How an antibody Fv meets a DtxR-type helix-turn-helix domain, edit by edit

The target was an HTH dtxR-type domain-containing protein from the Terrabacteria group, and the chain used here may be only one domain of it. Proteins of the DtxR family are best known as metal-dependent regulators that bind DNA through a helix-turn-helix.

Target sequence: MIKLTPSQEDYLETIYLEAEKNGCAKVTDIAKLLDVKKASVTGALSSLCEKGLINYAPYAPITLTAEGEKEAKKILQRHEVMSVFLKNILHLSEDESTLNACRMEHIMTEEMFSRIKSFSAFIQDYCSKNQDFSRQIENLYK

The binder was an antibody Fv, a VH and a VL domain, numbered sequentially along each chain rather than by an antibody scheme.

Starting design, VH and VL: VH: EVQLQESGPSLVKPSQTLSLTCSVTGDSITIGWWNWIRKFPGNKLEYMGYINLYGRIYYNPSLESRISITRDTSKNQYYLQLNSVTTEDTATYFCARISRYGGSSYWGQGTTLTVSS VL: QAVVTQESALTTSPGETVTLTCRSSTGAVTTDNYANWVQEKPDHLFTGLIGGTSNRIPGVPARFSGSLIGDKAALTITGAQTEDEAIYFCALQEGNNLVFGGGTKLTVL

The site was mostly helical. One part, from Pro6 to Leu17, mixed acidic residues (Glu9, Asp10, Glu13) with small and greasy ones. Next to it lay Lys32, Leu33 and Leu34, then a short loop of Asp35, Val36 and Lys37. A further patch included His79, Thr98, Cys102 and Arg103. In the starting model, VH did most of the work: Ile31, Trp33 and Leu53 covered the leucines, Arg56 paired with Glu13, and Arg97 paired with Asp35. Every structure and every outcome below was computed, not measured; the binding effects are plausible, but they remain predictions.

Round 1 made two edits in CDR-L2 of VL, R56K/I57V. The pair ranked higher than the starting design and became the working design. VL Arg56 had only grazed the target's Lys37, and Lys56 touched nothing consistently; position 57 had no steady contact before or after. Elsewhere, VH lost a few contacts around Asp35 and Val36. The contacts therefore do not explain the gain, and the two edits were not separated.

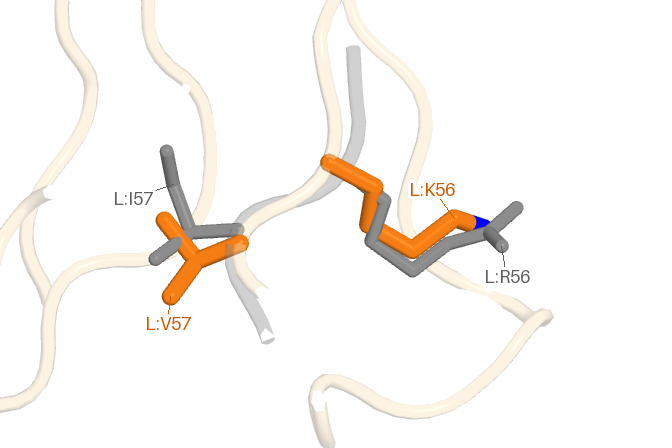
VL R56K/I57V, with old side chains in gray and new ones in orange; no target residue, which would be blue, is close enough to be drawn. Only one of the repeated predictions is pictured each time, with dashes for its possible hydrogen bonds; the discussion ignores those that don't recur across predictions.

Round 2 made the edit W33F in CDR-H1 of VH. It was a poorer predicted binder, so Trp33 stayed. Trp33 had rested on the target's Leu34, while Phe33 only brushed Asp10 and Leu34. Small contacts gained elsewhere, including a hydrogen bond from VH Ser99 to the backbone of Asp35, did not make up for it. The likely reason is size: phenylalanine is the smaller aromatic and covered less of this patch.

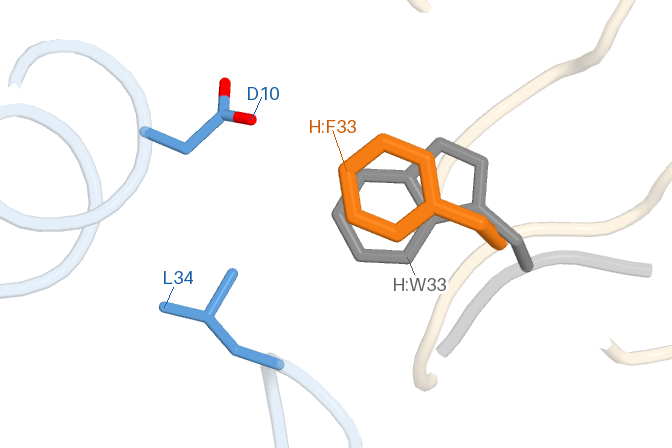
VH W33F beside target residues Asp10 and Leu34.

Round 3 made the edit N96R in CDR-L3 of VL. Predicted affinity increased, and Arg96 was carried forward in the working design. Asn96 had made no lasting contact. Arg96 lay against the target's Pro6 and formed salt bridges with Glu9 and Asp10. A positive side chain facing two acids probably accounts for much of the gain, although VH Tyr54 and Tyr101 also picked up contacts, with Glu13 and the backbone of Ser7.

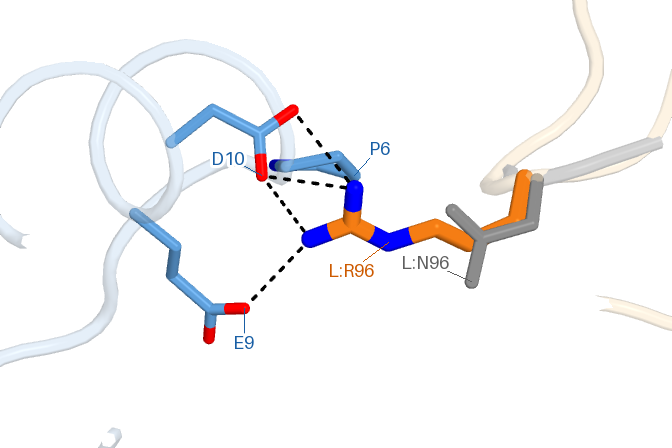
VL N96R near target residues Pro6, Glu9 and Asp10, with the old binder laid onto the new pose.

Round 4 returned to VH position 33 with W33K. The variant ranked far lower, and the working design was unchanged. Trp33 had covered Asp10 and Leu34; Lys33 could not be placed with confidence. Asp10 might seem to invite a lysine, but exchanging a broad aromatic for a charged, flexible chain probably suited neighboring Leu34 badly.

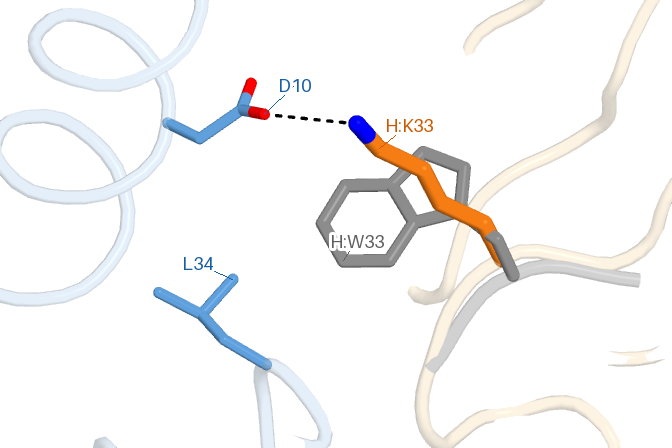
VH W33K beside target residues Asp10 and Leu34.

Round 5 joined Y101G in CDR-H3 of VH with R96H in CDR-L3 of VL. Predicted affinity decreased sharply, and neither edit was kept. VH Tyr101 had lain against the target's Ser7 and Asp10 and hydrogen-bonded to Asp10 and to the backbone of Ser7. Gly101 offered only a backbone hydrogen bond to Ser40. VL His96 still touched Pro6 but lost both salt bridges. Glycine has no side chain to replace what tyrosine did, which may be a large part of the drop, but the pair cannot be split.

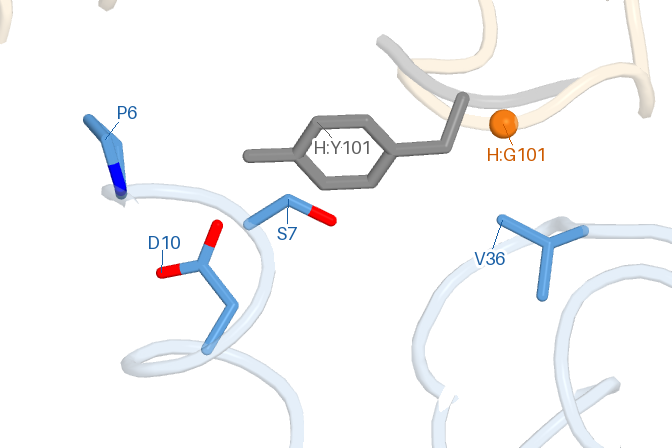
VH Y101G near target residues Pro6, Ser7, Asp10 and Val36.

Round 6 made two CDR-H2 edits in VH, Y54K/Y59L. The result was a poorer predicted binder, and the working design stood. Lys54 kept the contacts of Tyr54, touching the target's Glu13 and Leu17 and hydrogen-bonding to Thr14. Leu59, like Tyr59, made only light contact, now with Leu99 and Arg103. Further away, VH Tyr101 lost its hydrogen bond to the backbone of Ser7, and VL Arg96 lost its contact with Pro6. Nothing at the edited positions clearly explains the result.

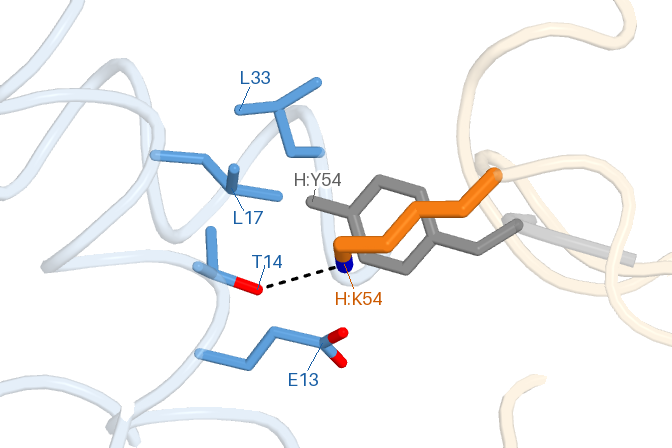
VH Y54K near target residues Glu13, Thr14, Leu17 and Leu33.

Round 7 combined S99L in CDR-H3 of VH with Y34E in CDR-L1 of VL. It ranked far lower, and both edits were dropped. VH Ser99 had sat against the target's Asp35 and hydrogen-bonded to its backbone, while VL Tyr34 had just touched Ser7. Neither replacement was placed with confidence. Leucine is bulkier than serine and cannot hydrogen-bond through its side chain, which may have hurt beside Asp35, though the share of Y34E is unknown.

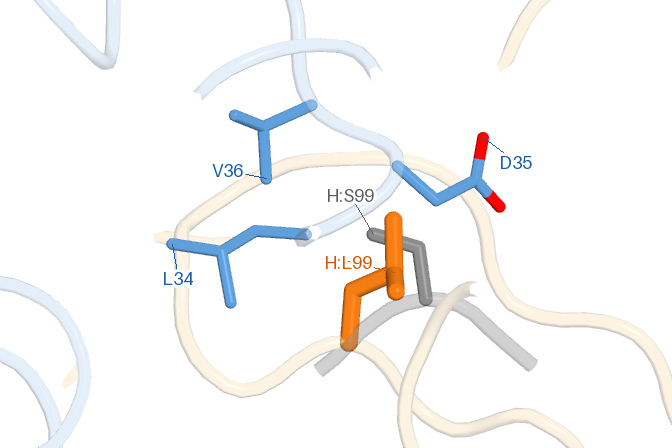
VH S99L near target residues Leu34, Asp35 and Val36.

Round 8 made the VH edits T30V/I57F, in CDR-H1 and CDR-H2. Predicted affinity decreased, so Thr30 and Ile57 remained. Val30 skimmed the target's Leu33 just as Thr30 had. Phe57 reached Thr98, Leu99 and Cys102, where Ile57 had met only Cys102. The one listed loss was the hydrogen bond from VH Tyr101 to the backbone of Ser7. More contact at position 57 thus came with a worse prediction, and the contacts do not say why.

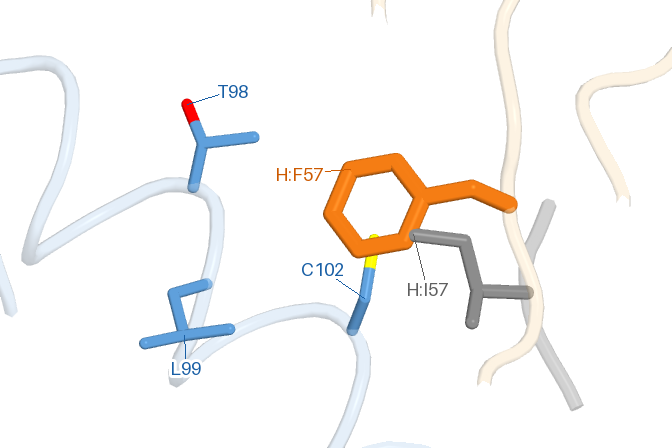
VH I57F near target residues Thr98, Leu99 and Cys102.

Round 9 made the VH edits W33L/L53D, in CDR-H1 and CDR-H2. The variant was a much poorer predicted binder and was not carried forward. Trp33 had covered Asp10 and Leu34, and Leu53 had covered Leu33 and Leu34; neither new side chain had a reliable position. Putting a charged aspartate where leucine had met two target leucines is a likely part of the trouble, but W33L changed at the same time.

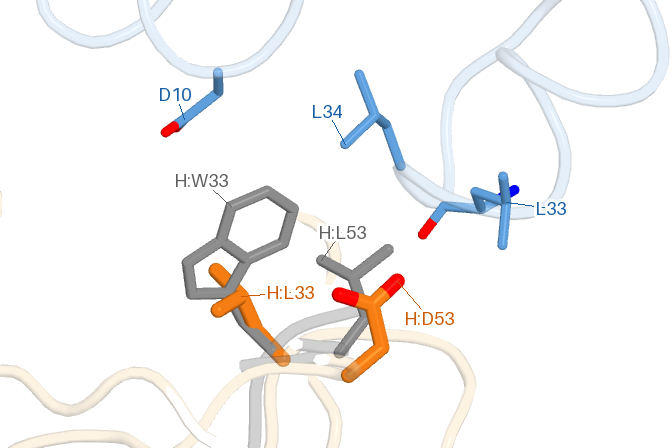
VH W33L/L53D near target residues Asp10, Leu33 and Leu34, with the variant laid onto the earlier design's pose.

Round 10 paired S99K in CDR-H3 of VH with N55Y in CDR-L2 of VL. The pair ranked far lower, leaving the working design as it was. VH Ser99 again gave up its contact and hydrogen bond at Asp35, and VL Asn55 its faint touch on the target's Lys37. Neither new residue was modelled with confidence. Lysine's opposite charge to Asp35 brought no predicted benefit; its length may have been too much for a place held by a small serine.

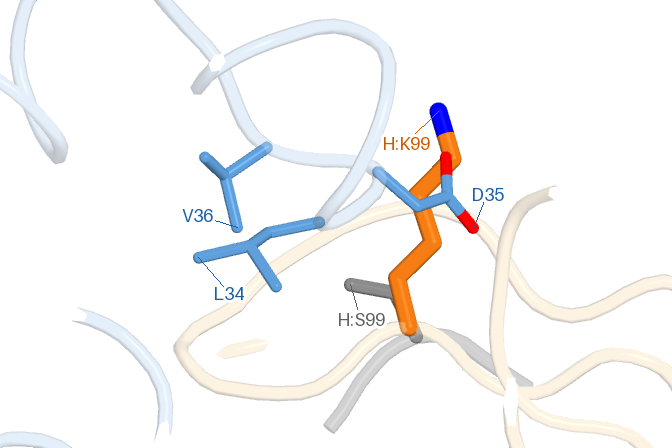
VH S99K near target residues Leu34, Asp35 and Val36, with the variant laid onto the earlier design's pose.

Round 11 made the edit R97E in CDR-H3 of VH. Predicted affinity fell by a large margin, and Arg97 was retained. Arg97 had formed a salt bridge with the target's Asp35, whereas Glu97 had no dependable placement. The edit reversed the charge, so two negative side chains would have faced each other, probably repelling.

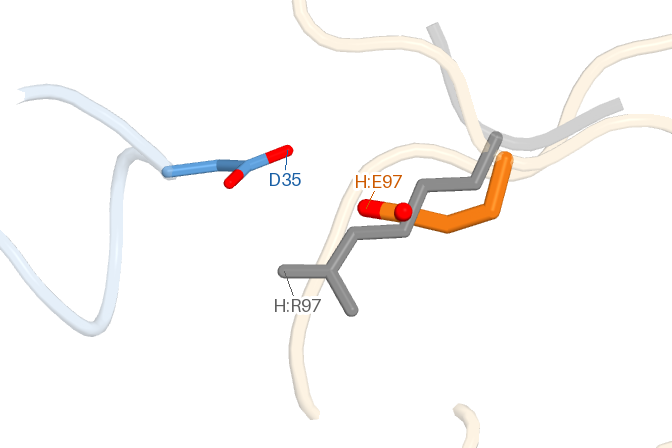
VH R97E near target residue Asp35, with the variant laid onto the earlier design's pose.

Round 12 joined I31T in CDR-H1 of VH with R96N in CDR-L3 of VL. This was a poorer predicted binder, and neither edit entered the working design. Thr31 still touched the target's Lys32 and Leu33, as Ile31 had. Asn96 made no steady contact, so the salt bridges to Glu9 and Asp10 and the contact with Pro6 were gone. Losing that charge pairing fits the decline, but the round did not isolate it.

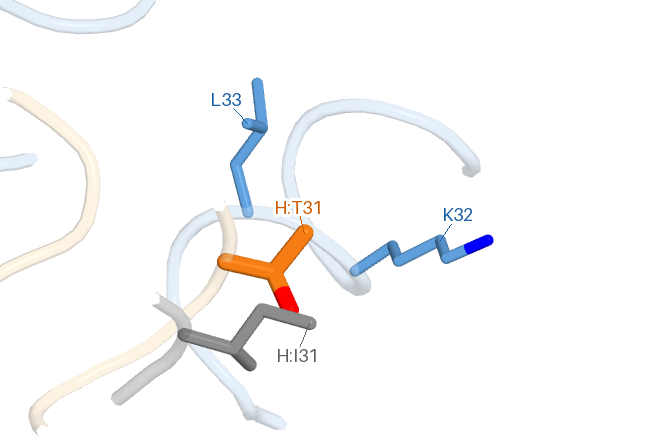
VH I31T near target residues Lys32 and Leu33.

Round 13 made the edit S99T in CDR-H3 of VH. It ranked lower, and Ser99 stayed in place. Thr99 kept the hydrogen bond to the backbone of Asp35 and added one to its side chain. Meanwhile, VH Tyr54 lost its contact with Glu13 and its hydrogen bond to Thr14. Threonine is only a little larger than serine, but even that extra bulk may have been unwelcome.

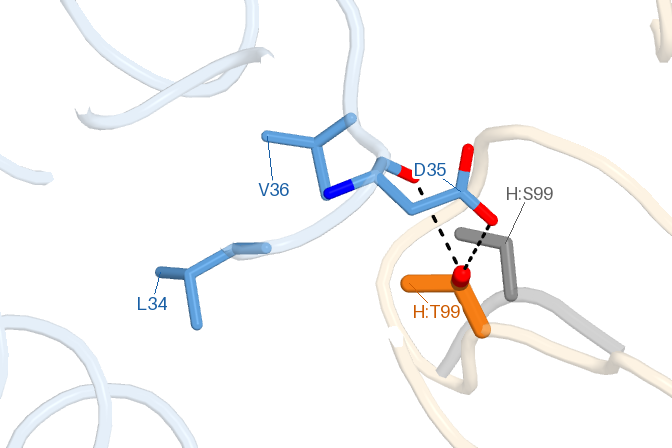
VH S99T near target residues Leu34, Asp35 and Val36.

Round 14 made two neighboring edits in CDR-H1 of VH, G32S/W33F. Predicted affinity increased, and the pair joined the working design. Ser32 kept the backbone-to-backbone hydrogen bond with the target's Leu33 and added contact and a hydrogen bond with Asp35. Phe33 merely skimmed Asp10 and Leu34. Some contacts of VH Ile31, Tyr54 and Ser99 were lost, while VL Arg96 gained a hydrogen bond to the backbone of Pro6. Since W33F alone had ranked lower, the polar Ser32 probably helped, though that earlier test used a design without Arg96.

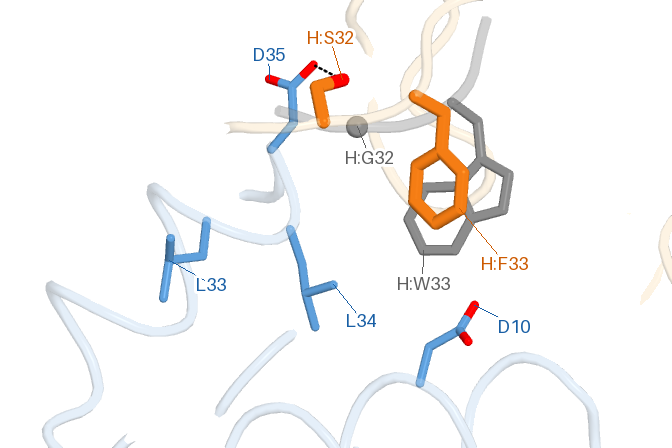
VH G32S/W33F near target residues Asp10, Leu33, Leu34 and Asp35.

Round 15 made the VH edits R56Y/R97Y, in CDR-H2 and CDR-H3. The variant ranked far lower, and both arginines were kept. Arg56 had paired with the target's Glu13 and rested on His79, and Arg97 had paired with Asp35. Neither tyrosine was confidently placed. Tyrosine carries no positive charge to answer those acids, a probable cause, though the two losses came together.

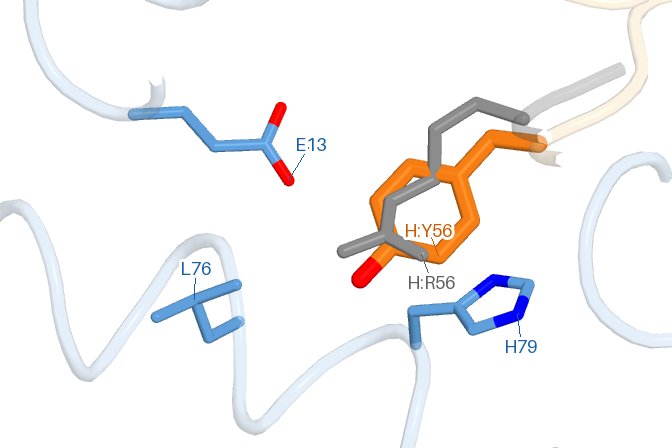
VH R56Y near target residues Glu13, Leu76 and His79, with the variant laid onto the earlier design's pose.

Round 16 combined Y58G in CDR-H2 of VH with R96Y in CDR-L3 of VL. It was a poorer predicted binder and was set aside. VH Tyr58 had no steady contact, and Gly58 just reached His106. VL Tyr96 held on to none of Arg96's contacts with Pro6, Glu9 and Asp10. The backbone hydrogen bond from VH Glu64 to Arg103 also disappeared. The missing positive charge at position 96 is a reasonable suspect, not a proven one.

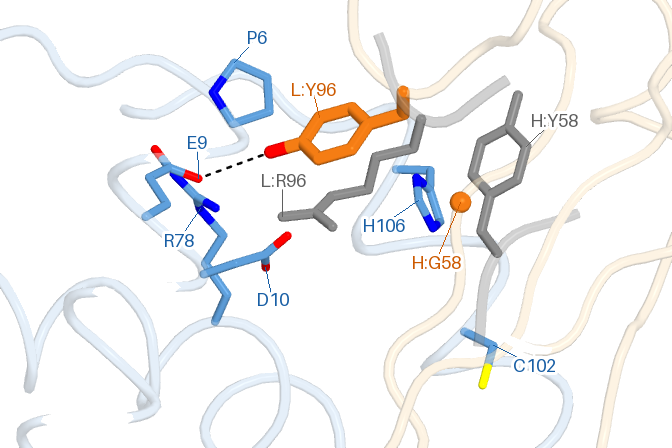
VH Y58G and VL R96Y near target residues Pro6, Glu9, Asp10, Arg78, Cys102 and His106.

The best design overall was therefore the one from round 14, carrying G32S/W33F in VH and R56K/I57V/N96R in VL. It ranked far higher than the starting design, and its interface was modelled with confidence.

Final design, VH and VL: VH: EVQLQESGPSLVKPSQTLSLTCSVTGDSITISFWNWIRKFPGNKLEYMGYINLYGRIYYNPSLESRISITRDTSKNQYYLQLNSVTTEDTATYFCARISRYGGSSYWGQGTTLTVSS VL: QAVVTQESALTTSPGETVTLTCRSSTGAVTTDNYANWVQEKPDHLFTGLIGGTSNKVPGVPARFSGSLIGDKAALTITGAQTEDEAIYFCALQEGRNLVFGGGTKLTVL

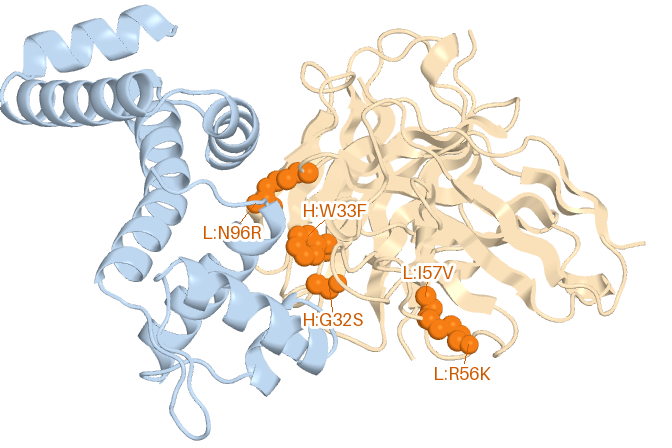
The whole final complex, with the target in pale blue, the binder in pale orange, and the side chains that differ from the start shown as orange spheres.

Taken together, the predictions favored a binder that answered this target's acids with positive charge. VH Arg97 against Asp35 had the clearest support, since reversing its charge alone was costly. VL Arg96 against Glu9 and Asp10 helped when introduced alone, and all three rounds that replaced it ranked lower, each alongside another edit. VH Arg56 against Glu13 looked valuable too, but was tested only together with Arg97.

Beside Asp35, the predictions favored small, polar side chains. At VH position 99, serine ranked above threonine, and far above leucine and lysine, though those last two came with VL edits. Serine at VH position 32 looked useful, with the doubt that it arrived alongside W33F.

Over Leu33 and Leu34, they favored an uncharged surface from VH. Position 33 suited an aromatic: tryptophan ranked above phenylalanine when changed alone, phenylalanine was acceptable beside Ser32, and lysine was strongly disfavored. Leucine at position 53 seemed preferable to aspartate, and tyrosine at position 101 to glycine near Ser7 and Asp10, but neither was tested alone.

What to avoid, on these predictions, was negative charge facing Asp35, bulk at VH position 99, and lysine at VH position 33. Counting contacts was not enough either: the R56K/I57V pair ranked higher without any new ones, and the pair containing I57F ranked lower despite several.